# Shaping a minibinder for a Halomonas enzyme

The target is a putative glutathione-dependent formaldehyde-activating enzyme from Halomonas elongata: MLLEGSCHCGAVRFRVVSPHPYPFNRCYCSICRKTAGGGGYAINLSGDADTLVVHGAEHTSIYQAEIDGLTSPGERHFCSRCASALWVFDPRWPELVHPFASAIDSDLPRPPERVHLMLENKPDWVEIESREQDRCFAGYPDESIAEWHARLGLEEG

The starting design is an 86-residue minibinder: GRRLSDAERFRRRFERLLERYERGEISPQEFFAELAALLREFAGEDPRVRSHAYAFIMHMDQADIEAIREQMERIVELLERVEAAR

The site consists mostly of target loops. Binder helix 3 runs across it, meeting the target's Trp93, Leu96 and His98 as well as Cys29, Ile31 and Tyr140. Helix 2 lies against target Leu70, Arg92 and Trp93, while helix 4 reaches target Tyr140, Asp142 and Glu147.

All structures and binding effects described here are computed, not measured. Each round edits the running best, which at first is the starting design.

## Helix 3 and its flanking arginines

Problem 1. Binder Arg74, on helix 4, rests against target Asp142 and hydrogen-bonds to its backbone. What does Arg74→His do?

Solution. Predicted binding is about the same, so the edit is not kept. His74 still touches Asp142 but bonds to the backbone of target Pro141. The binder shifts, leaving target Leu70 and reaching Trp148 and Leu152, so gains may offset losses.

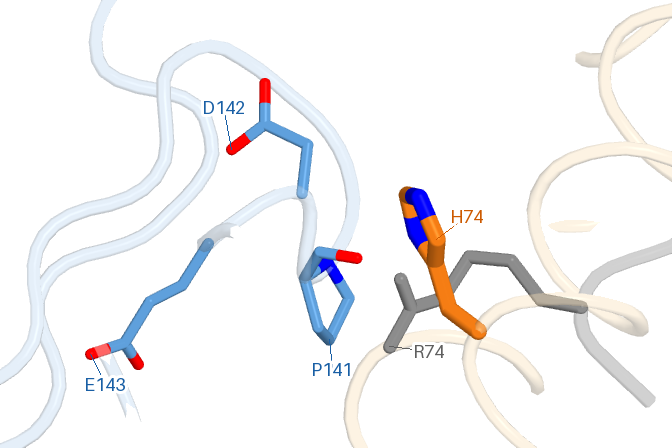
Arg74→His, with the old side chain gray, the new one orange, and target Pro141, Asp142 and Glu143 blue. Dashes in these pictures mark polar contacts in a single prediction; the text goes by what most predictions agree on, which may be fewer bonds.

Problem 2. On binder helix 3, Ile57 touches target Trp93, and Gln62 touches target Cys29 and Ile31. How do Ile57→Met and Gln62→Ile fare together?

Solution. The pair is expected to reduce affinity and is dropped. Met57 still meets Trp93, while Ile62 keeps Cys29 and trades Ile31 for target Ile67. Flexible methionine may support the tryptophan ring less firmly, but this round cannot separate the edits.

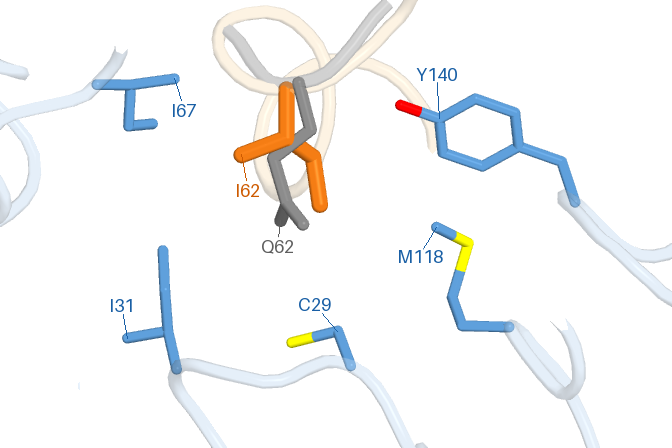
Gln62→Ile among target Cys29, Ile31 and Ile67.

Problem 3. Binder Asp61 touches target Ile67, hydrogen-bonds to Ser72 and forms a salt bridge with Arg92. Its neighbor Gln62 lies against target Cys29 and Ile31. What follows from Asp61→Asn with Gln62→Val?

Solution. Predicted binding is weaker, and the running best stands. The binder cannot be placed reliably, so its new contacts are unknown. Removing the charge that pairs with Arg92 is a plausible cause, though valine may contribute.

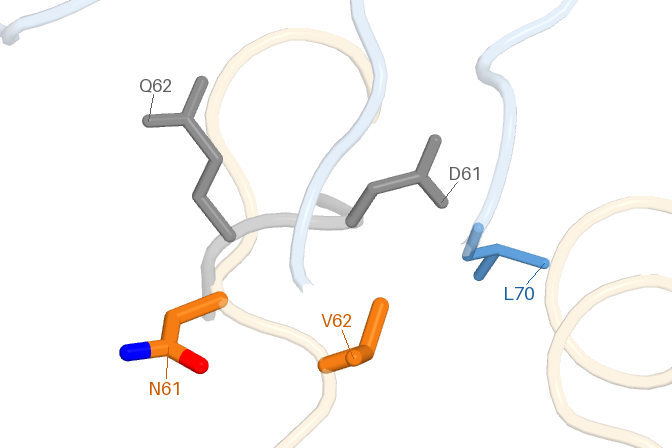
Asp61→Asn and Gln62→Val, with the old binder overlaid on the new pose and target Leu70 drawn.

Problem 4. Binder Met58, in helix 3, sits against target Asn44 and His98. What comes of Met58→Tyr?

Solution. The predicted effect is neutral, and methionine stays. Tyr58 hydrogen-bonds to Asn44 and touches target Val88 instead of His98, apparently an even exchange in a partly polar spot.

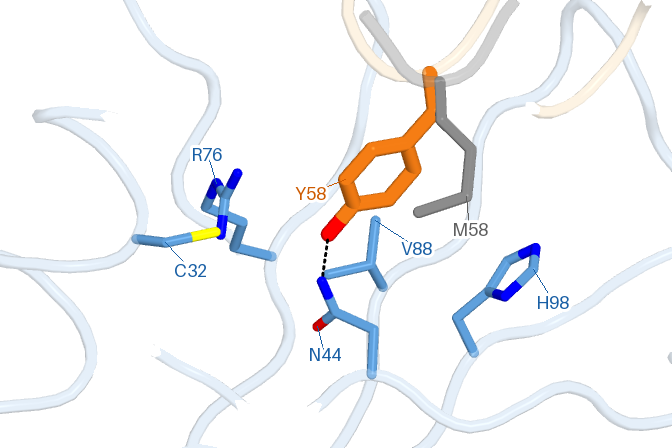
Met58→Tyr beside target Asn44, Val88 and His98.

Problem 5. Binder Gln62 contacts target Cys29 and Ile31. What does Gln62→Ile do alone?

Solution. Predicted affinity hardly moves, and the edit is set aside. Ile62 leans on target Ile67 instead, perhaps swapping one nonpolar contact for another. This suggests that the loss in round 2 comes from Met57, alone or in combination.

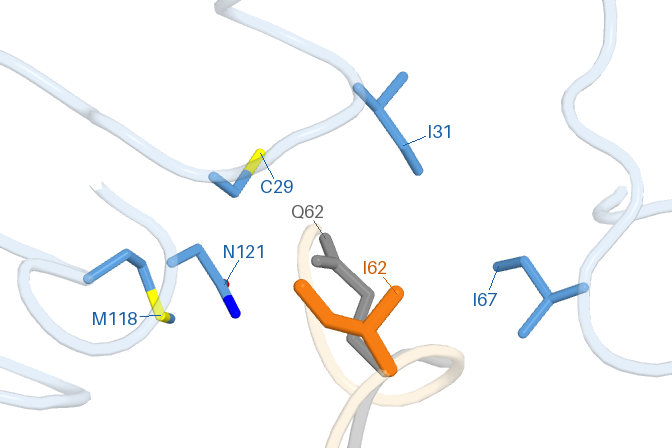
Gln62→Ile with target Cys29, Ile31, Ile67 and Met118.

Problem 6. Binder Arg40, on helix 2, lies against target Trp93 and forms a salt bridge with Glu95. How does Arg40→Gln compare?

Solution. Predicted binding is slightly weaker, so arginine remains. Gln40 keeps Trp93 and hydrogen-bonds to the backbone of target Arg92, which may partly repay the lost charge pair.

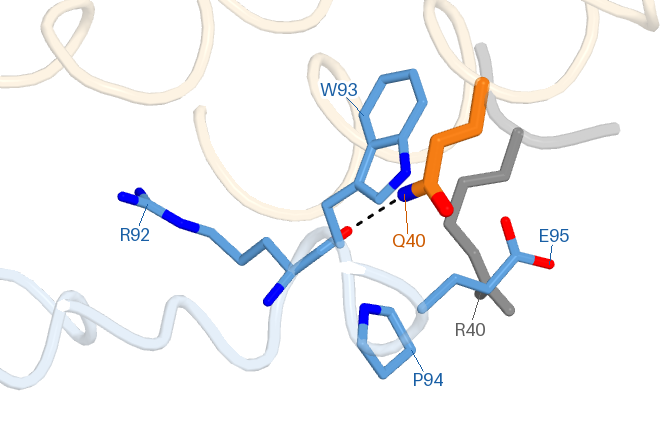
Arg40→Gln near target Arg92, Trp93 and Glu95.

## Alanines on helices 3 and 2

Problem 7. In binder helix 3, Ala53 touches target Trp93, while Ala55 has no consistent partner. What happens with Ala53→Ile and Ala55→Gln?

Solution. Together they are expected to enhance affinity, and both enter the running best. Ile53 lies against Trp93, and Gln55 reaches target Ile145. The larger side chains probably fill space that the alanines leave open, though neither can be credited separately.

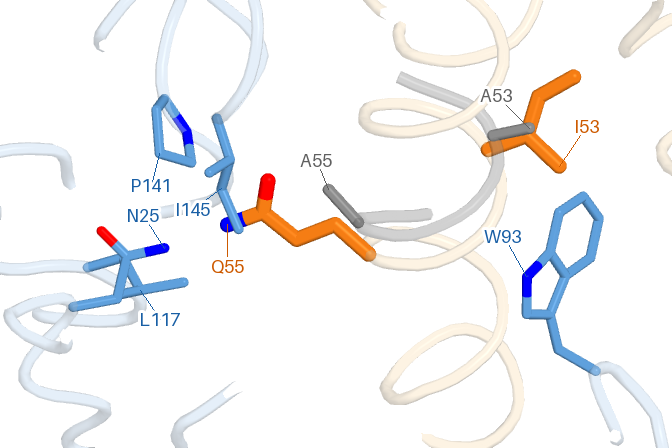
Ala53→Ile and Ala55→Gln with target Trp93, Pro141 and Ile145.

Problem 8. Binder Ala33, on helix 2, makes no lasting contact with the target. What is the effect of Ala33→Asp?

Solution. The predicted effect is positive, and Asp33 is carried forward. It has no regular target partner either, so the contacts do not explain the gain.

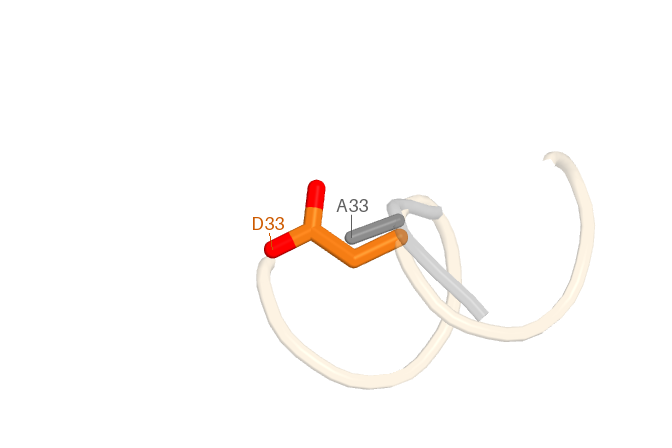
Ala33→Asp, with no target residue close enough to draw.

## Facing the target's Trp93 and Tyr140

Problem 9. Binder Tyr54, in helix 3, now sits among target Trp93, Leu96, His98 and Ile145. What does Tyr54→Phe, which removes only the hydroxyl, do?

Solution. Predicted binding weakens, and the edit is discarded. Phe54 keeps the other partners, but both it and binder Gln55 lose their packing against Ile145. The hydroxyl, which bonds to His98 in the starting design, may help a bulky ring fit this partly polar spot.

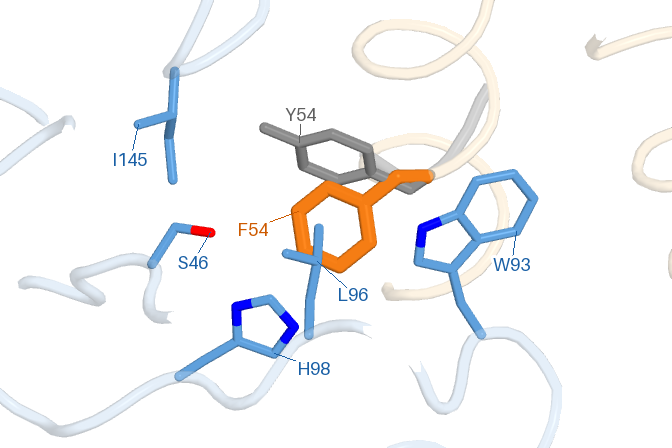
Tyr54→Phe among target Trp93, Leu96, His98 and Ile145.

Problem 10. Binder Ala63, in the loop after helix 3, just grazes target Tyr140. How does Ala63→Met fare?

Solution. It is expected to reduce affinity, so alanine stays. Met63 also only brushes Tyr140, while hydrogen bonds to target Ser144 and Ile145 disappear elsewhere. The longer chain seems to unsettle helix 3 without adding useful contact.

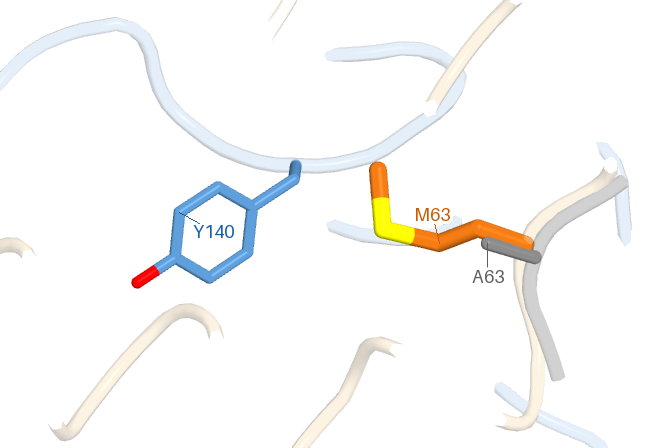
Ala63→Met beside target Tyr140.

Problem 11. Binder Phe56, in helix 3, rests against target Tyr140. What follows from Phe56→Gln?

Solution. Predicted binding is far weaker, and the running best is unchanged. Gln56 still touches Tyr140 and makes a backbone hydrogen bond to it, but the binder shifts, and its Arg48 loses target Ser144 and Glu147. The phenyl ring probably seats the helix in a way that a flexible, polar chain cannot.

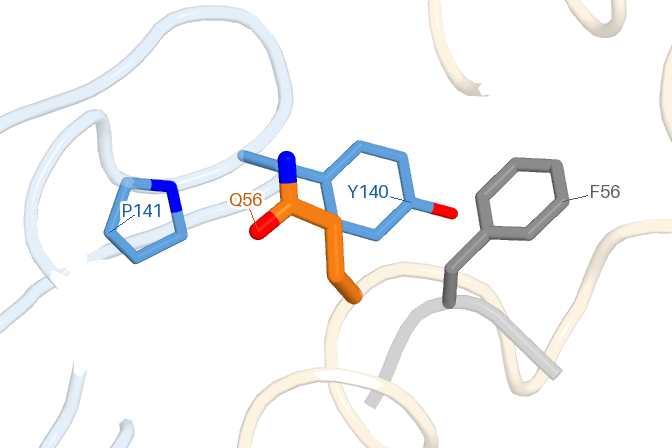
Phe56→Gln with target Tyr140 and Pro141.

## From the target's Leu70 loop to Trp93 and Cys29

Problem 12. Binder Pro28, on helix 2, lightly brushes target Leu70. What does Pro28→Lys do?

Solution. Expected affinity is essentially unchanged, and proline is retained. Lys28 touches Leu70 and forms a salt bridge with target Asp68, but hydrogen bonds to the backbones of target Ile145 and Asp142 are lost. These changes may cancel.

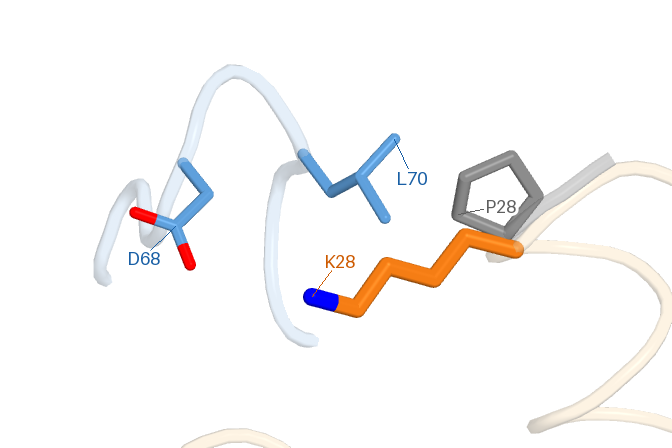
Pro28→Lys near target Asp68 and Leu70.

Problem 13. Binder Tyr54 contacts target Trp93, Leu96, His98 and Ile145. What happens with Tyr54→Gly?

Solution. Predicted binding is stronger, and Gly54 joins the running best. It only skims Trp93, Leu96 and His98, but binder Arg50 gains a backbone hydrogen bond to Trp93, and binder His52 bonds to target Glu147. Some contacts go, including the salt bridge from binder Arg40 to target Glu95. Removing the ring may let helix 3 settle better than either tyrosine or phenylalanine allows.

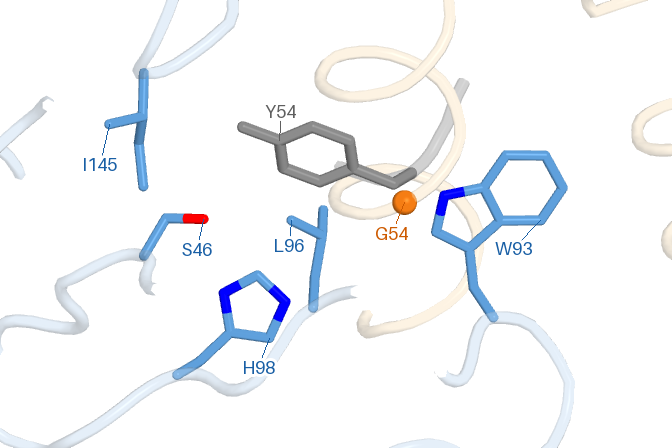
Tyr54→Gly among target Trp93, Leu96, His98 and Ile145.

Problem 14. Binder Gly54 makes only glancing contact with target Trp93, Leu96 and His98. How does Gly54→Ala compare?

Solution. The predicted effect is slightly negative, so glycine stays. Ala54 touches Trp93, but the backbone bond from binder Arg50 to that residue is lost. Although alanine usually suits helices better, even a methyl group may hinder a close approach here.

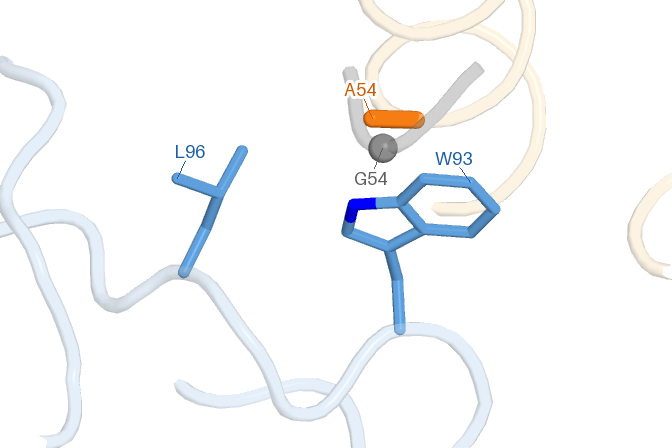
Gly54→Ala beside target Trp93 and Leu96.

Problem 15. Binder Leu39, on helix 2, scarcely reaches target Trp93, and binder Gln62 meets target Cys29 and Ile31. What do Leu39→Phe and Gln62→Leu do together?

Solution. They are expected to reduce affinity, and neither is kept. Phe39 still only grazes Trp93, Leu62 adds target Ile67, and binder Arg74 loses its bond to the backbone of target Asp142. Since position 62 tolerates isoleucine, the bulkier Phe39 may be responsible, but neither edit is tested alone.

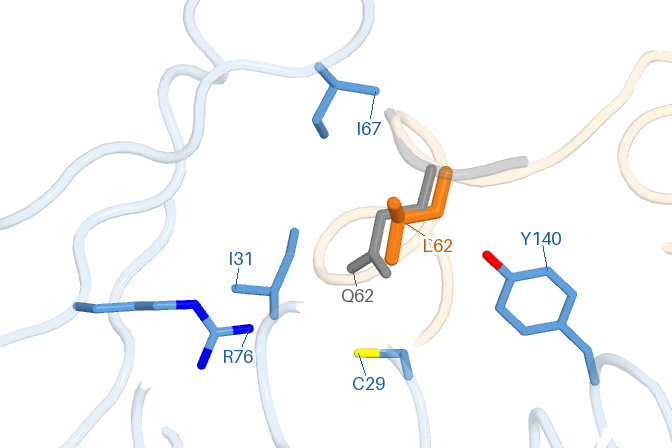
Gln62→Leu with target Cys29, Ile31 and Ile67.

## The whole interface

The overall best design comes from round 13 and carries Ala33→Asp, Ala53→Ile, Tyr54→Gly and Ala55→Gln. Its predicted binding is far stronger than that of the starting design, and its interface is modelled with confidence.

Its sequence is: GRRLSDAERFRRRFERLLERYERGEISPQEFFDELAALLREFAGEDPRVRSHIGQFIMHMDQADIEAIREQMERIVELLERVEAAR

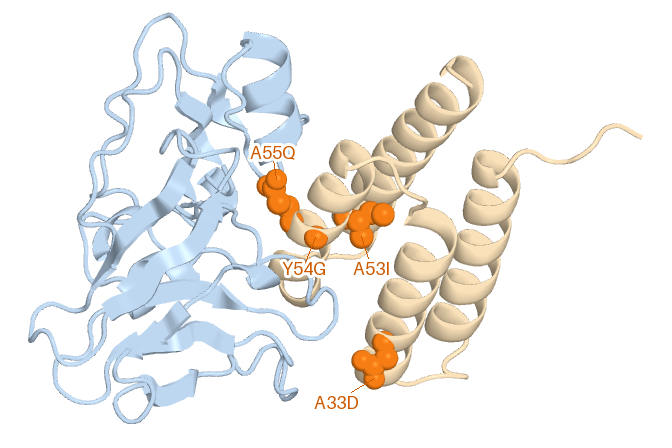
The final complex, with the target pale blue, the binder pale orange, and side chains that differ from the start as orange spheres.

The predictions favor a binder whose helix 3 carries the interface. They prefer glycine at 54, an aromatic ring at 56 near target Tyr140, and the pairing of Ile53 against target Trp93 with Gln55 against target Ile145. They also appear to favor keeping Ile57 on Trp93 and an acidic Asp61 opposite target Arg92, though both are changed only in paired edits. On helix 2, arginine is slightly preferred to glutamine at 40, and aspartate is preferred to alanine at 33 for no visible reason.

Binder positions 28, 58, 62 and 74 each accept an alternative without predicted gain. The changes to avoid are glutamine at 56 above all, then phenylalanine at 54 and methionine at 63. Across these predictions, the fit of the whole helix seems to matter more than how much any one side chain touches.